# A nanobody against an archaeal DNase: design review

The binder covers a mostly helical surface of an archaeal DNase. An exposed phenylalanine lies at the centre of the site, with a loop rich in basic residues on one side and helices bearing glutamates, glutamines and aliphatic side chains on the other.

Target sequence: MEYRSMPYPIIDSHCHLDFPKFNRDREETILRAREAGVVGMVNSGISLKGNRISLELAEKNEDIYVALGLSPDIGRGGEDKEINAILAQIEENAEKAVGIGEAGLDFQDCKTNEERERQTAAFKKVIELAKDLDKPLIVHARQAEAEVLKLVKGVNTVIYHCYSGPVETMREIVDMGYYISLATLVCFSEHHQTLAEAVPLENLLLETDSPFLSPRKGRNEPAFIVDSVPVVAQLKDMEPAEIAKSTTENARRAFSI

Starting nanobody (VHH): QVQLQESGGGLVQPGGSLRLSCAASGRISSDRLMSWFRQAPGKEREFVATATRKRGFTFYADSVQGRFTVSRDNAKNTVYLQMNSLKPEDTAVYYCAIVSVRDPYERAEYWGQGTQVTVSS

Predicted starting complex, target first:
């Protein structure tokens, strides 16, 4: 293939192929990921519509797995009827999902205690579903990483997607047996490179967070996860093939896939 | 505020070489990069190359891969672009820019004034 092909299979642990930015070329995007060596894509819904589209993607594609979620934005500002409809959707479709999420706390966007309380209340309901259904929980945490950790204790499997918090909090997350997922930001961000150096390999997942955070010009896509592998390999003083193998095995374990 | 000063442009024959420099005055946040862009006549401004600050990972546009080398002197807050095997298609105004690590290819927060590179026989 091309210089961007990986010599070893890799899983994108977090993407949003359901987003409108993919409407014109979603199928071609998926084909490019396969050509690049992506053997699995965990697509995380964040809303009623997004969850529905994500379920359809997983139905049509054996290498696309669905997580069903409720975004922090909806938890902060959505109507109770919308939140409850999403929670019912998650519960009704849980057998089709490899995880529950993306859900969590984004205190960068919450400026008042009332906003934080609403967001936290919605997130607690998602946590209870994940516990009741015994599904992996995929969390968003921004300026709230330690707060999320306090709330998710007792969930068997937790994945911090696109982790951007302090190294100290990451160590606490890993001590619980939970996973840290690093986005393609690791290619450019000094902070994320420090996280990549510090995180134990057995707790590490890789993701694109497509369509966001592109390591190349334009829209991000699951195929571009391959750009993270040589960067992480250099940071850990390991071969790229070993990084790809280990993070793939970790994703299969975390999501039971 | 950050000020960027490019230098090193000029006229060169095809196959020749040039070395560009960009010095930044002021502090650059750790979540920012110094990057090279260029704009050819009648075309949109495009990414050329960047290097990360601490670990020195480098990234290049496909059109310059293997011919251009970006490097950084952190003590001088300066980024360099060594341009070898220059082609007429490389003729452009070359800009130094400060970009976010979250969107390094499309949107700059600060631009330098630019330096002209002309590749002509």
């Amino acid at each position: 293939m091309e210089y961007r092909s990986m010599p070893y299979p890799i899983i994108d642990s977090h993407c949003h192929l359901d987003f409108p930015k993919f409407n014109r070329d979603r199928e071609e995007t998926i084909l490019r990921a396969r050509e690049a060596g992506v053997v699995g894509m965990v697509n995380s819904g964040i809303s009623l519509k997004g969850n529905r589209i994500s379920l359809e993607l997983a139905e049509k594609n054996e290498d696309i797995y669905v997580a069903l979620g409720l975004s922090p934005d909806i938890g902060r500002g959505g109507e109770d009827k919308e939140i409850n409809a999403i929670l019912a959707q998650i519960e009704e479709n849980a057998e089709k999902a490899v995880g529950i999420g993306e859900a969590g706390l984004d205190f960068q966007d919450c400026k008042t205690n009332e906003e934080r309380e609403r967001q936290t209340a919605a997130f607690k309901k998602v946590i209870e579903l994940a516990k009741d259904l015994d599904k992996p929980l995929i969390v968003h945490a921004r300026q709230a990483e330690a707060e999320v950790l306090k709330l998710v204790k007792g969930v068997n499997t937790v994945i911090y997607h696109c982790y951007s918090g302090p190294v100290e909090t990451m160590r606490e997350i890993v001590d619980m047996g939970y996973y840290i997922s690093l986005a393609t930001l690791v290619c450019f961000s000094e902070h994320h490179q420090t996280l990549a150096e510090a995180v134990p390999l057995e707790n590490l997942l890789l993701e694109t967070d497509s369509p966001f955070l592109s390591p190349r010009k334009g829209r991000n896509e699951p195929a571009f996860i391959v750009d993270s592998v040589p960067v992480v390999a250099q940071l850990k003083d390991m071969e790229p093939a070993e990084i790809a193998k280990s993070t793939t095995e970790n994703a299969r374990r975390a999501f039971s896939i | 505020q950050v000020q960027l000063q490019e230098s090193g442009g000029g006229l060169v024959q095809p196959g020749g070489s040039l070395r560009l420099s960009c010095a930044a005055s002021g502090r650059i946040s750790s979540d920012r990069l110094m990057s090279w862009f260029r704009q050819a006549p009648g075309k949109e401004r495009e990414f050329v190359a960047t290097a990360t600050r601490k670990r020195g990972f480098t990234f290049y546009a496909d059109s310059v891969q293997g011919r251009f080398t970006v490097s950084r002197d952190n003590a001088k807050n300066t980024v360099y672009l060594q341009m070898n095997s220059l082609k007429p298609e490389d003729t452009a105004v070359y800009y130094c820019a400060i970009v976010s690590v979250r969107d390094p290819y499309e949107r700059a927060e600060y631009w330098g004034q630019g330096t002209q590179v002309t590749v002509s026989s």

Numbering runs sequentially along each chain and follows no antibody scheme. Every structure and every verdict on binding here comes from computation, with nothing measured.

At the start, binder residues from all three CDRs surround target F188. CDR2 also reaches the target helices carrying E190 to E197 and V231 to L235, while CDR3 meets the target loop from L213 to K217. Each mutant is compared with its parent, the best design up to that point.

## CDR2 on the helices, and CDR3 away from the target

The first mutant combines R55N and F59L in CDR2. Binder R55 lies against target Q193 and L235, hydrogen-bonds to T194 and forms a salt bridge with E197, while binder F59 rests on target C187 and F188. The result is a large predicted loss. N55 keeps target L235 and makes a backbone hydrogen bond to Q234, and L59 reaches only target F188. Binder R53 and K54 gain salt bridges, but binder F57 loses target Q193 and L235. Poorer packing may be responsible, though neither change is isolated.

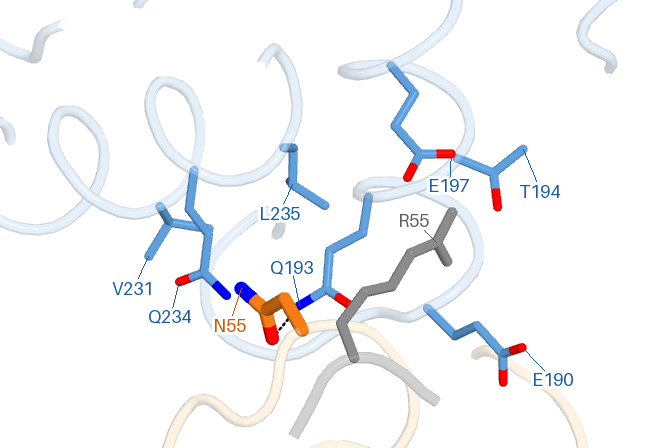
R55N near target Q193, T194, E197, Q234 and L235, with the old side chain gray, the new one orange and target residues blue. Here and below, any dashes link polar atoms that lie close in one sampled model; the text goes by what most predictions agree on, which may be fewer bonds.

R107D and A108V alter two CDR3 residues that make no steady contact with the target. Predicted affinity increases, and this mutant becomes the parent. Neither new residue makes steady contact either, so the contacts do not explain the gain or show which change matters.

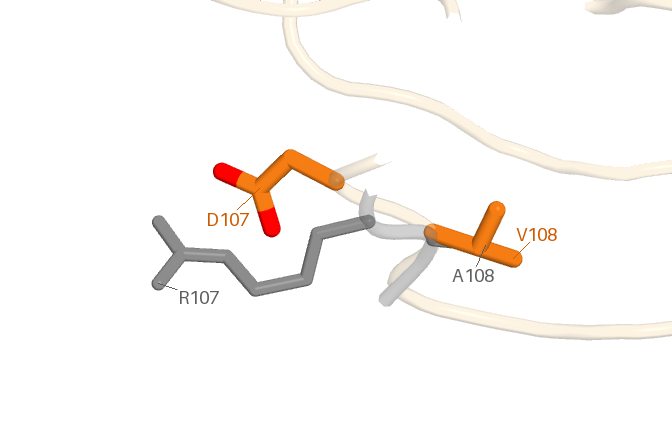
R107D and A108V, with no target residue near enough to draw.

F57V shrinks a CDR2 ring that spans target Q193, V231, Q234 and L235. This mutant is expected to be a much weaker binder. Valine retains only target Q193 and V231. Binder T50 and T52 pick up contacts, while binder V101 loses target L185. A short, branched side chain probably cannot bridge the two helices as the ring does.

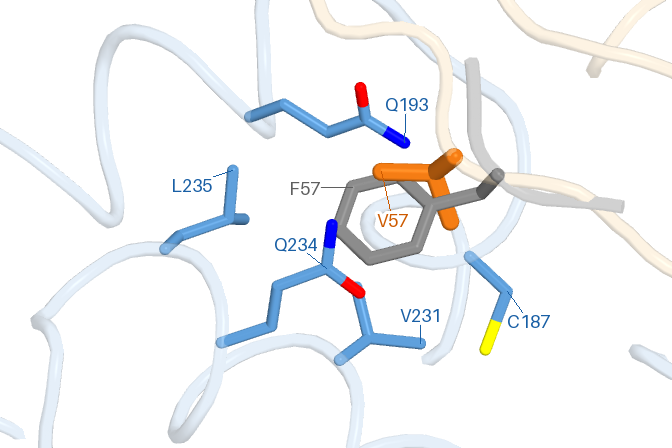
F57V among target C187, Q193, V231, Q234 and L235.

R55G removes the side chain that engages target Q193, T194, E197 and L235. The mutant is predicted to bind more tightly, and the change is carried forward. G55 makes a backbone hydrogen bond to target Q234, binder R53 gains a salt bridge with target E190, and binder K54 settles against target Q193 and E197. Glycine may let the loop fit the helices more comfortably. Similar contacts appear with R55N and F59L, so they alone do not guarantee a predicted gain.

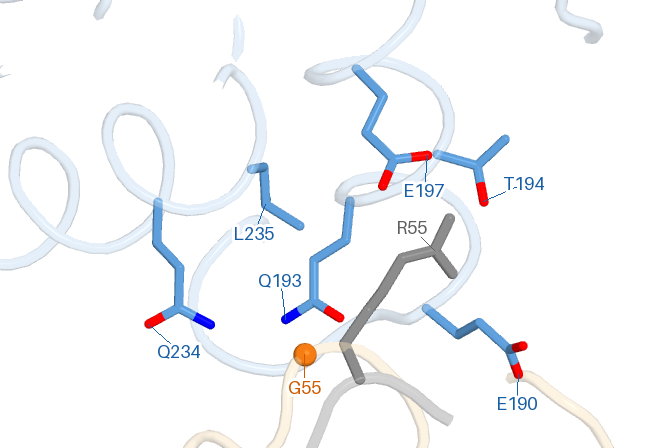
R55G with target E190, Q193, T194, E197, Q234 and L235.

D103N neutralizes a CDR3 residue that has no lasting contact with the target. It brings a predicted gain and joins the parent. N103 has no steady partner either. An effect on loop shape or charge is possible, but the contacts offer no explanation.

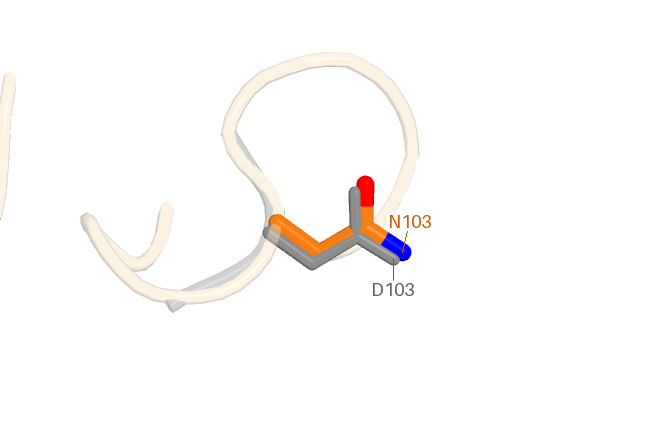
D103N, with no target residue within drawing range.

## The F188 patch and its edges

L33Y in CDR1 comes with F59V in CDR2. Both original residues touch target F188, and binder F59 also touches target C187. Predicted affinity decreases sharply, and the model cannot place the binder with confidence. A larger residue on one side of target F188 and a smaller one on another may spoil the fit, although their effects cannot be separated.

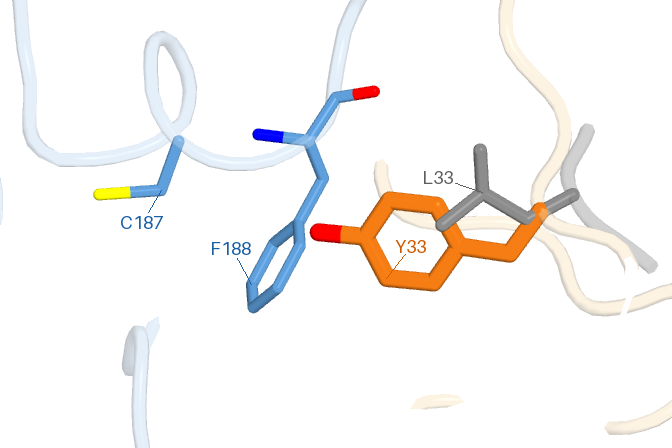
L33Y overlaid on the parent's pose, beside target C187 and F188.

R102F replaces a CDR3 arginine that now rests on target L213 and sits near the like charge of target R142. The mutant is predicted to bind more weakly. F102 contacts target L185 in place of L213. Relieving the apparent repulsion seems not to make up for whatever the arginine contributes.

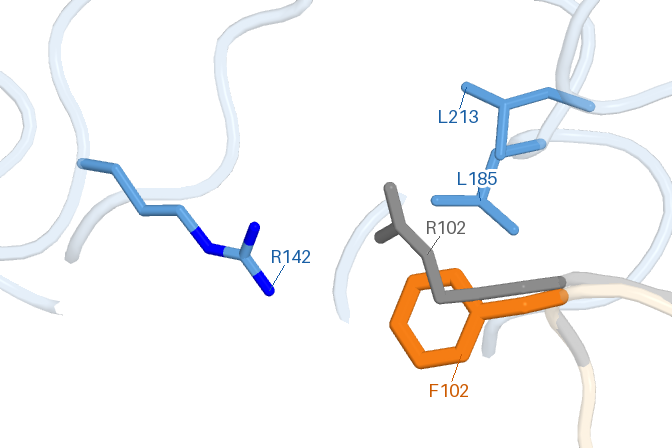
R102F with target R142, L185 and L213.

G55S adds a small side chain where the binder's backbone hydrogen-bonds to target Q234. A predicted loss follows. Serine only grazes target Q234 and L235, and the hydrogen bond is gone. This suggests that the turn benefits from a backbone shape or close approach that comes most easily to glycine.

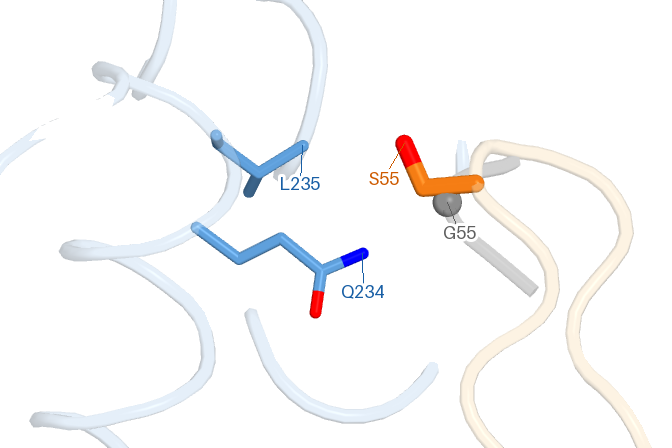
G55S beside target Q234 and L235.

S30P and Y105W change opposite edges of the interface. Binder S30 in CDR1 just brushes target E190. Binder Y105 in CDR3 lies against target F188, P215, R216 and K217, and hydrogen-bonds to the P215 backbone. The pair is expected to give a weaker binder. P30 remains marginal, while W105 keeps the packing and adds target S214 but lacks the hydrogen bond. Losing the tyrosine hydroxyl is a plausible cause, though proline could also disturb CDR1.

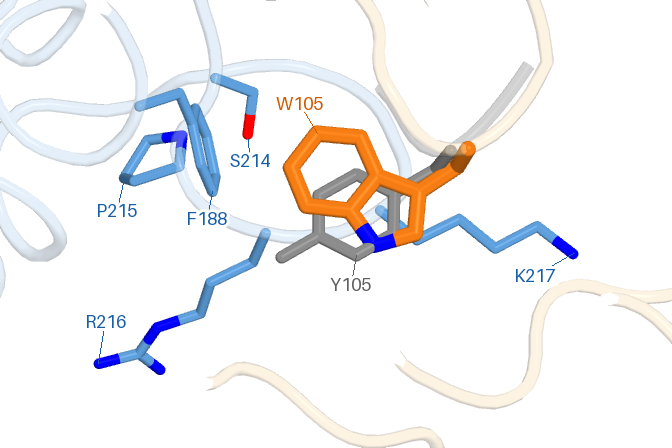
Y105W against target F188, S214, P215, R216 and K217.

R53N replaces the CDR2 arginine that forms a salt bridge with target E190. Predicted affinity is essentially unchanged, and the parent keeps R53. N53 makes only glancing contact with target E190. The bridge apparently adds little, as is common for charge pairs that compete with water.

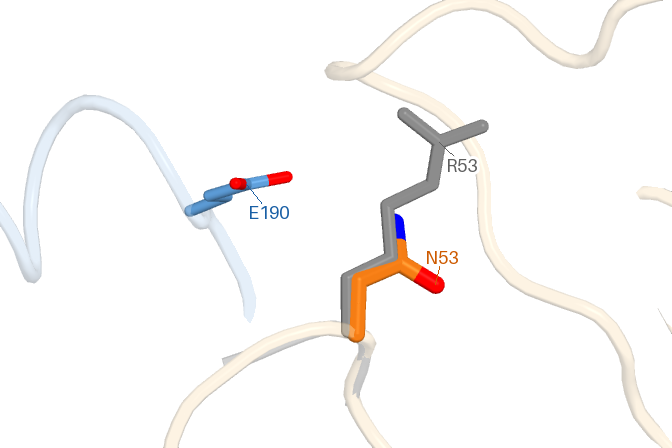
R53N next to target E190.

F59L and P104K together alter two binder residues that touch target F188, with F59 also covering target C187. The mutant is predicted to bind far more weakly. No reliable pose emerges from which to read new contacts. Shrinking one nonpolar contact and putting a charge at another probably disrupts the enclosure of target F188, but either change could dominate.

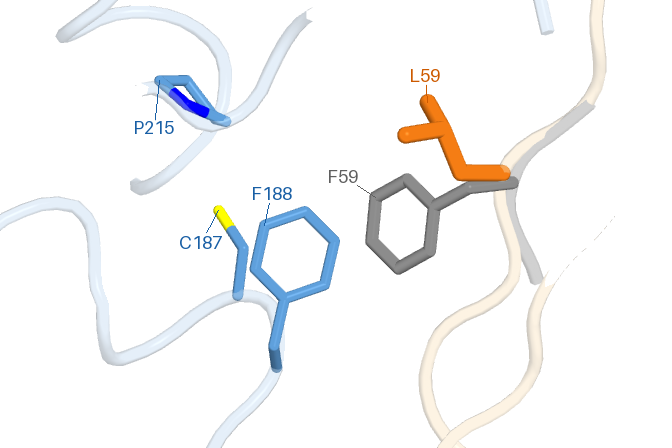
F59L overlaid on the parent's pose, near target C187, F188 and P215.

P104A changes only the CDR3 proline that sits against target F188. The predicted loss is large, and the binder's placement becomes uncertain. Since alanine adds neither charge nor bulk, the proline itself appears to matter, perhaps by providing a surface for the aromatic ring while holding CDR3 in shape. Its removal could also account for the result with P104K.

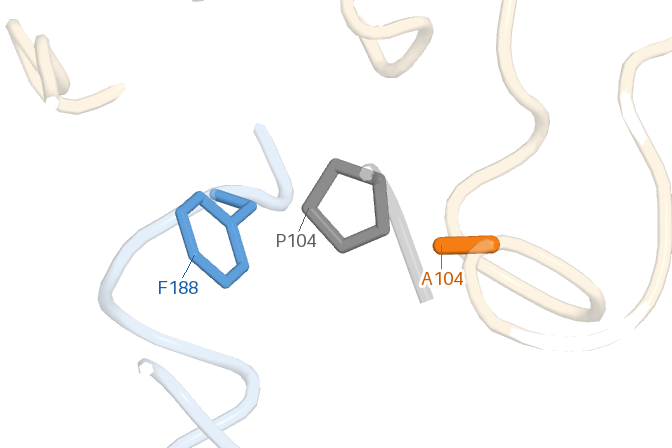
P104A overlaid on the parent's pose, beside target F188.

## Contacts across the helices and the target loop

F57M and Y105D replace two aromatic residues. Binder F57 covers target Q193, V231, Q234 and L235, and binder Y105 links target F188 to the P215 to K217 loop. Predicted affinity decreases steeply, with no trustworthy model of the complex. Methionine lacks the flat ring, and aspartate lacks both the ring and the reach of tyrosine. Lost packing is a likely cause, though each change's share is unknown.

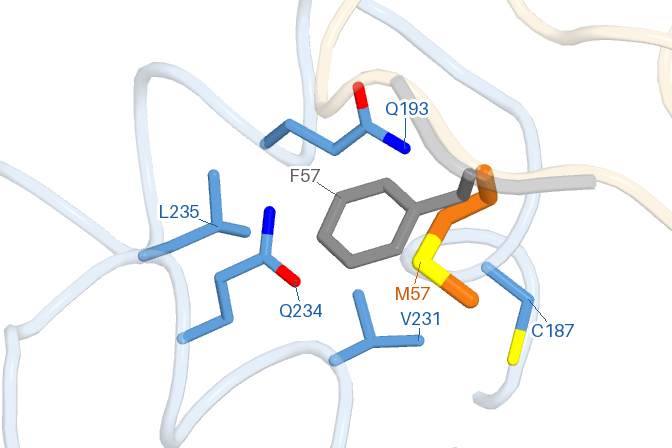
F57M overlaid on the parent's pose, among target C187, Q193, V231, Q234 and L235.

R102E reverses the charge of the binder residue that touches target L213 and lies close to target R142. A much weaker binder is expected. E102 keeps the contact with target L213 but forms no salt bridge with R142, and binder F59 gains a contact with target M1. These contacts do not explain so large a loss. Taken with R102F, the result suggests that the nearby like charge is a poor guide to what this position needs.

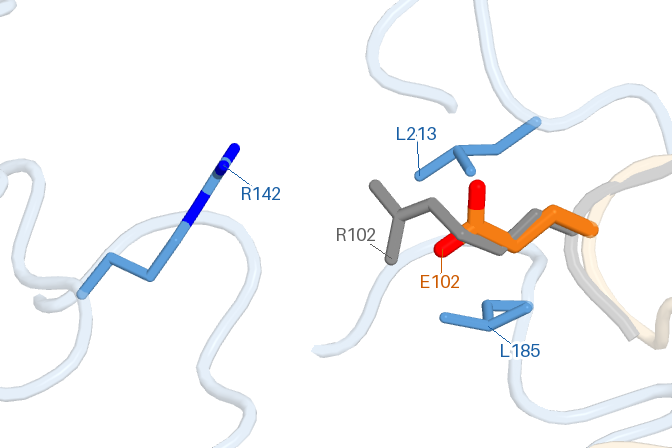
R102E with target R142, L185 and L213.

L33W enlarges a binder contact with target F188, and G55E adds a charged side chain where the backbone bonds to target Q234. Together they produce a large predicted loss, and the binding pose is unresolved. Tryptophan may crowd target F188, as tyrosine may at the same position, and glutamate may hinder the CDR2 turn. Neither change is tested alone.

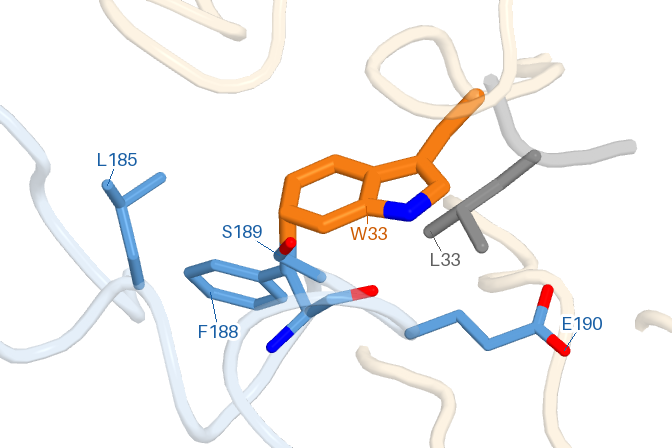
L33W overlaid on the parent's pose, near target L185, F188, S189 and E190.

V101W puts a bulky ring where a CDR3 valine fits against target L185, F188 and S189. This mutant is predicted to bind much more weakly. W101 keeps those partners and adds target H192. However, binder T52 leaves target F188, binder R53 loses its bridge to target E190, and binder R102 is no longer near target R142. The indole probably shifts the binder out of its seat.

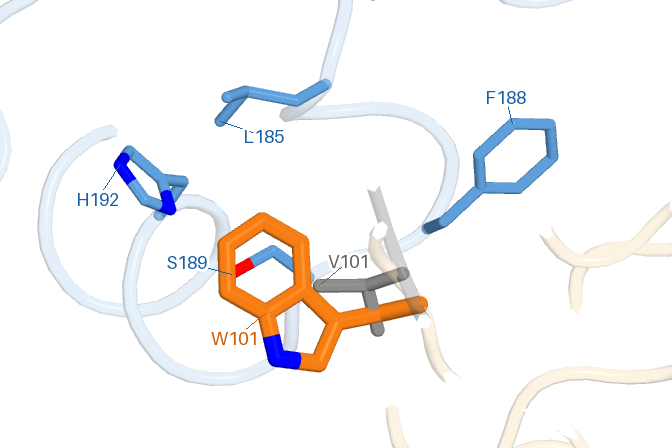
V101W among target L185, F188, S189 and H192.

## The whole interface

The best design carries R55G, D103N, R107D and A108V. Its interface is modelled with confidence, and it is expected to be a much stronger binder than the starting nanobody.

Final sequence: QVQLQESGGGLVQPGGSLRLSCAASGRISSDRLMSWFRQAPGKEREFVATATRKGGFTFYADSVQGRFTVSRDNAKNTVYLQMNSLKPEDTAVYYCAIVSVRNPYEDVEYWGQGTQVTVSS

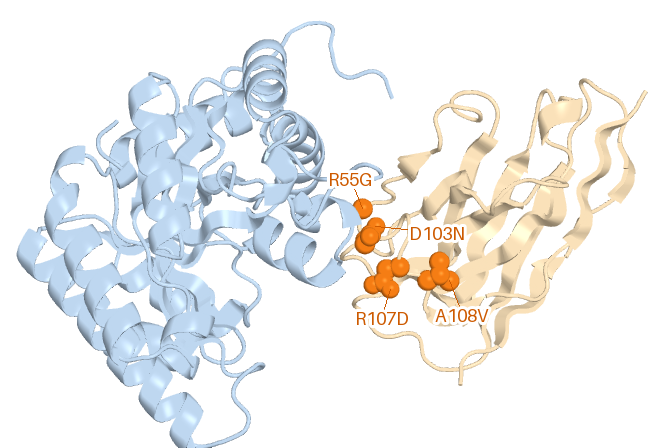
The final complex, with the target pale blue, the binder pale orange and the side chains that differ from the start as orange spheres.

The predictions favor a snug, largely nonpolar enclosure for target F188, built from binder L33, T52, F59, V101, P104 and Y105. Single changes support proline at 104 and a compact side chain at 101. The case for leucine at 33, phenylalanine at 59 and a hydrogen-bonding tyrosine at 105 rests on paired changes and is less certain.

Against the target helices, the predictions favor an aromatic ring at binder position 57 and glycine at 55, whose backbone bonds to target Q234. The salt bridge from binder R53 appears dispensable. In CDR3 they favor arginine at 102 despite nearby target R142, along with N103 and the D107 and V108 pair, which help without steady target contact.

The changes to avoid, by these predictions, are those that add bulk around target F188, shrink the binder's aromatic contacts, remove its P104, or replace its R102 on charge arguments alone.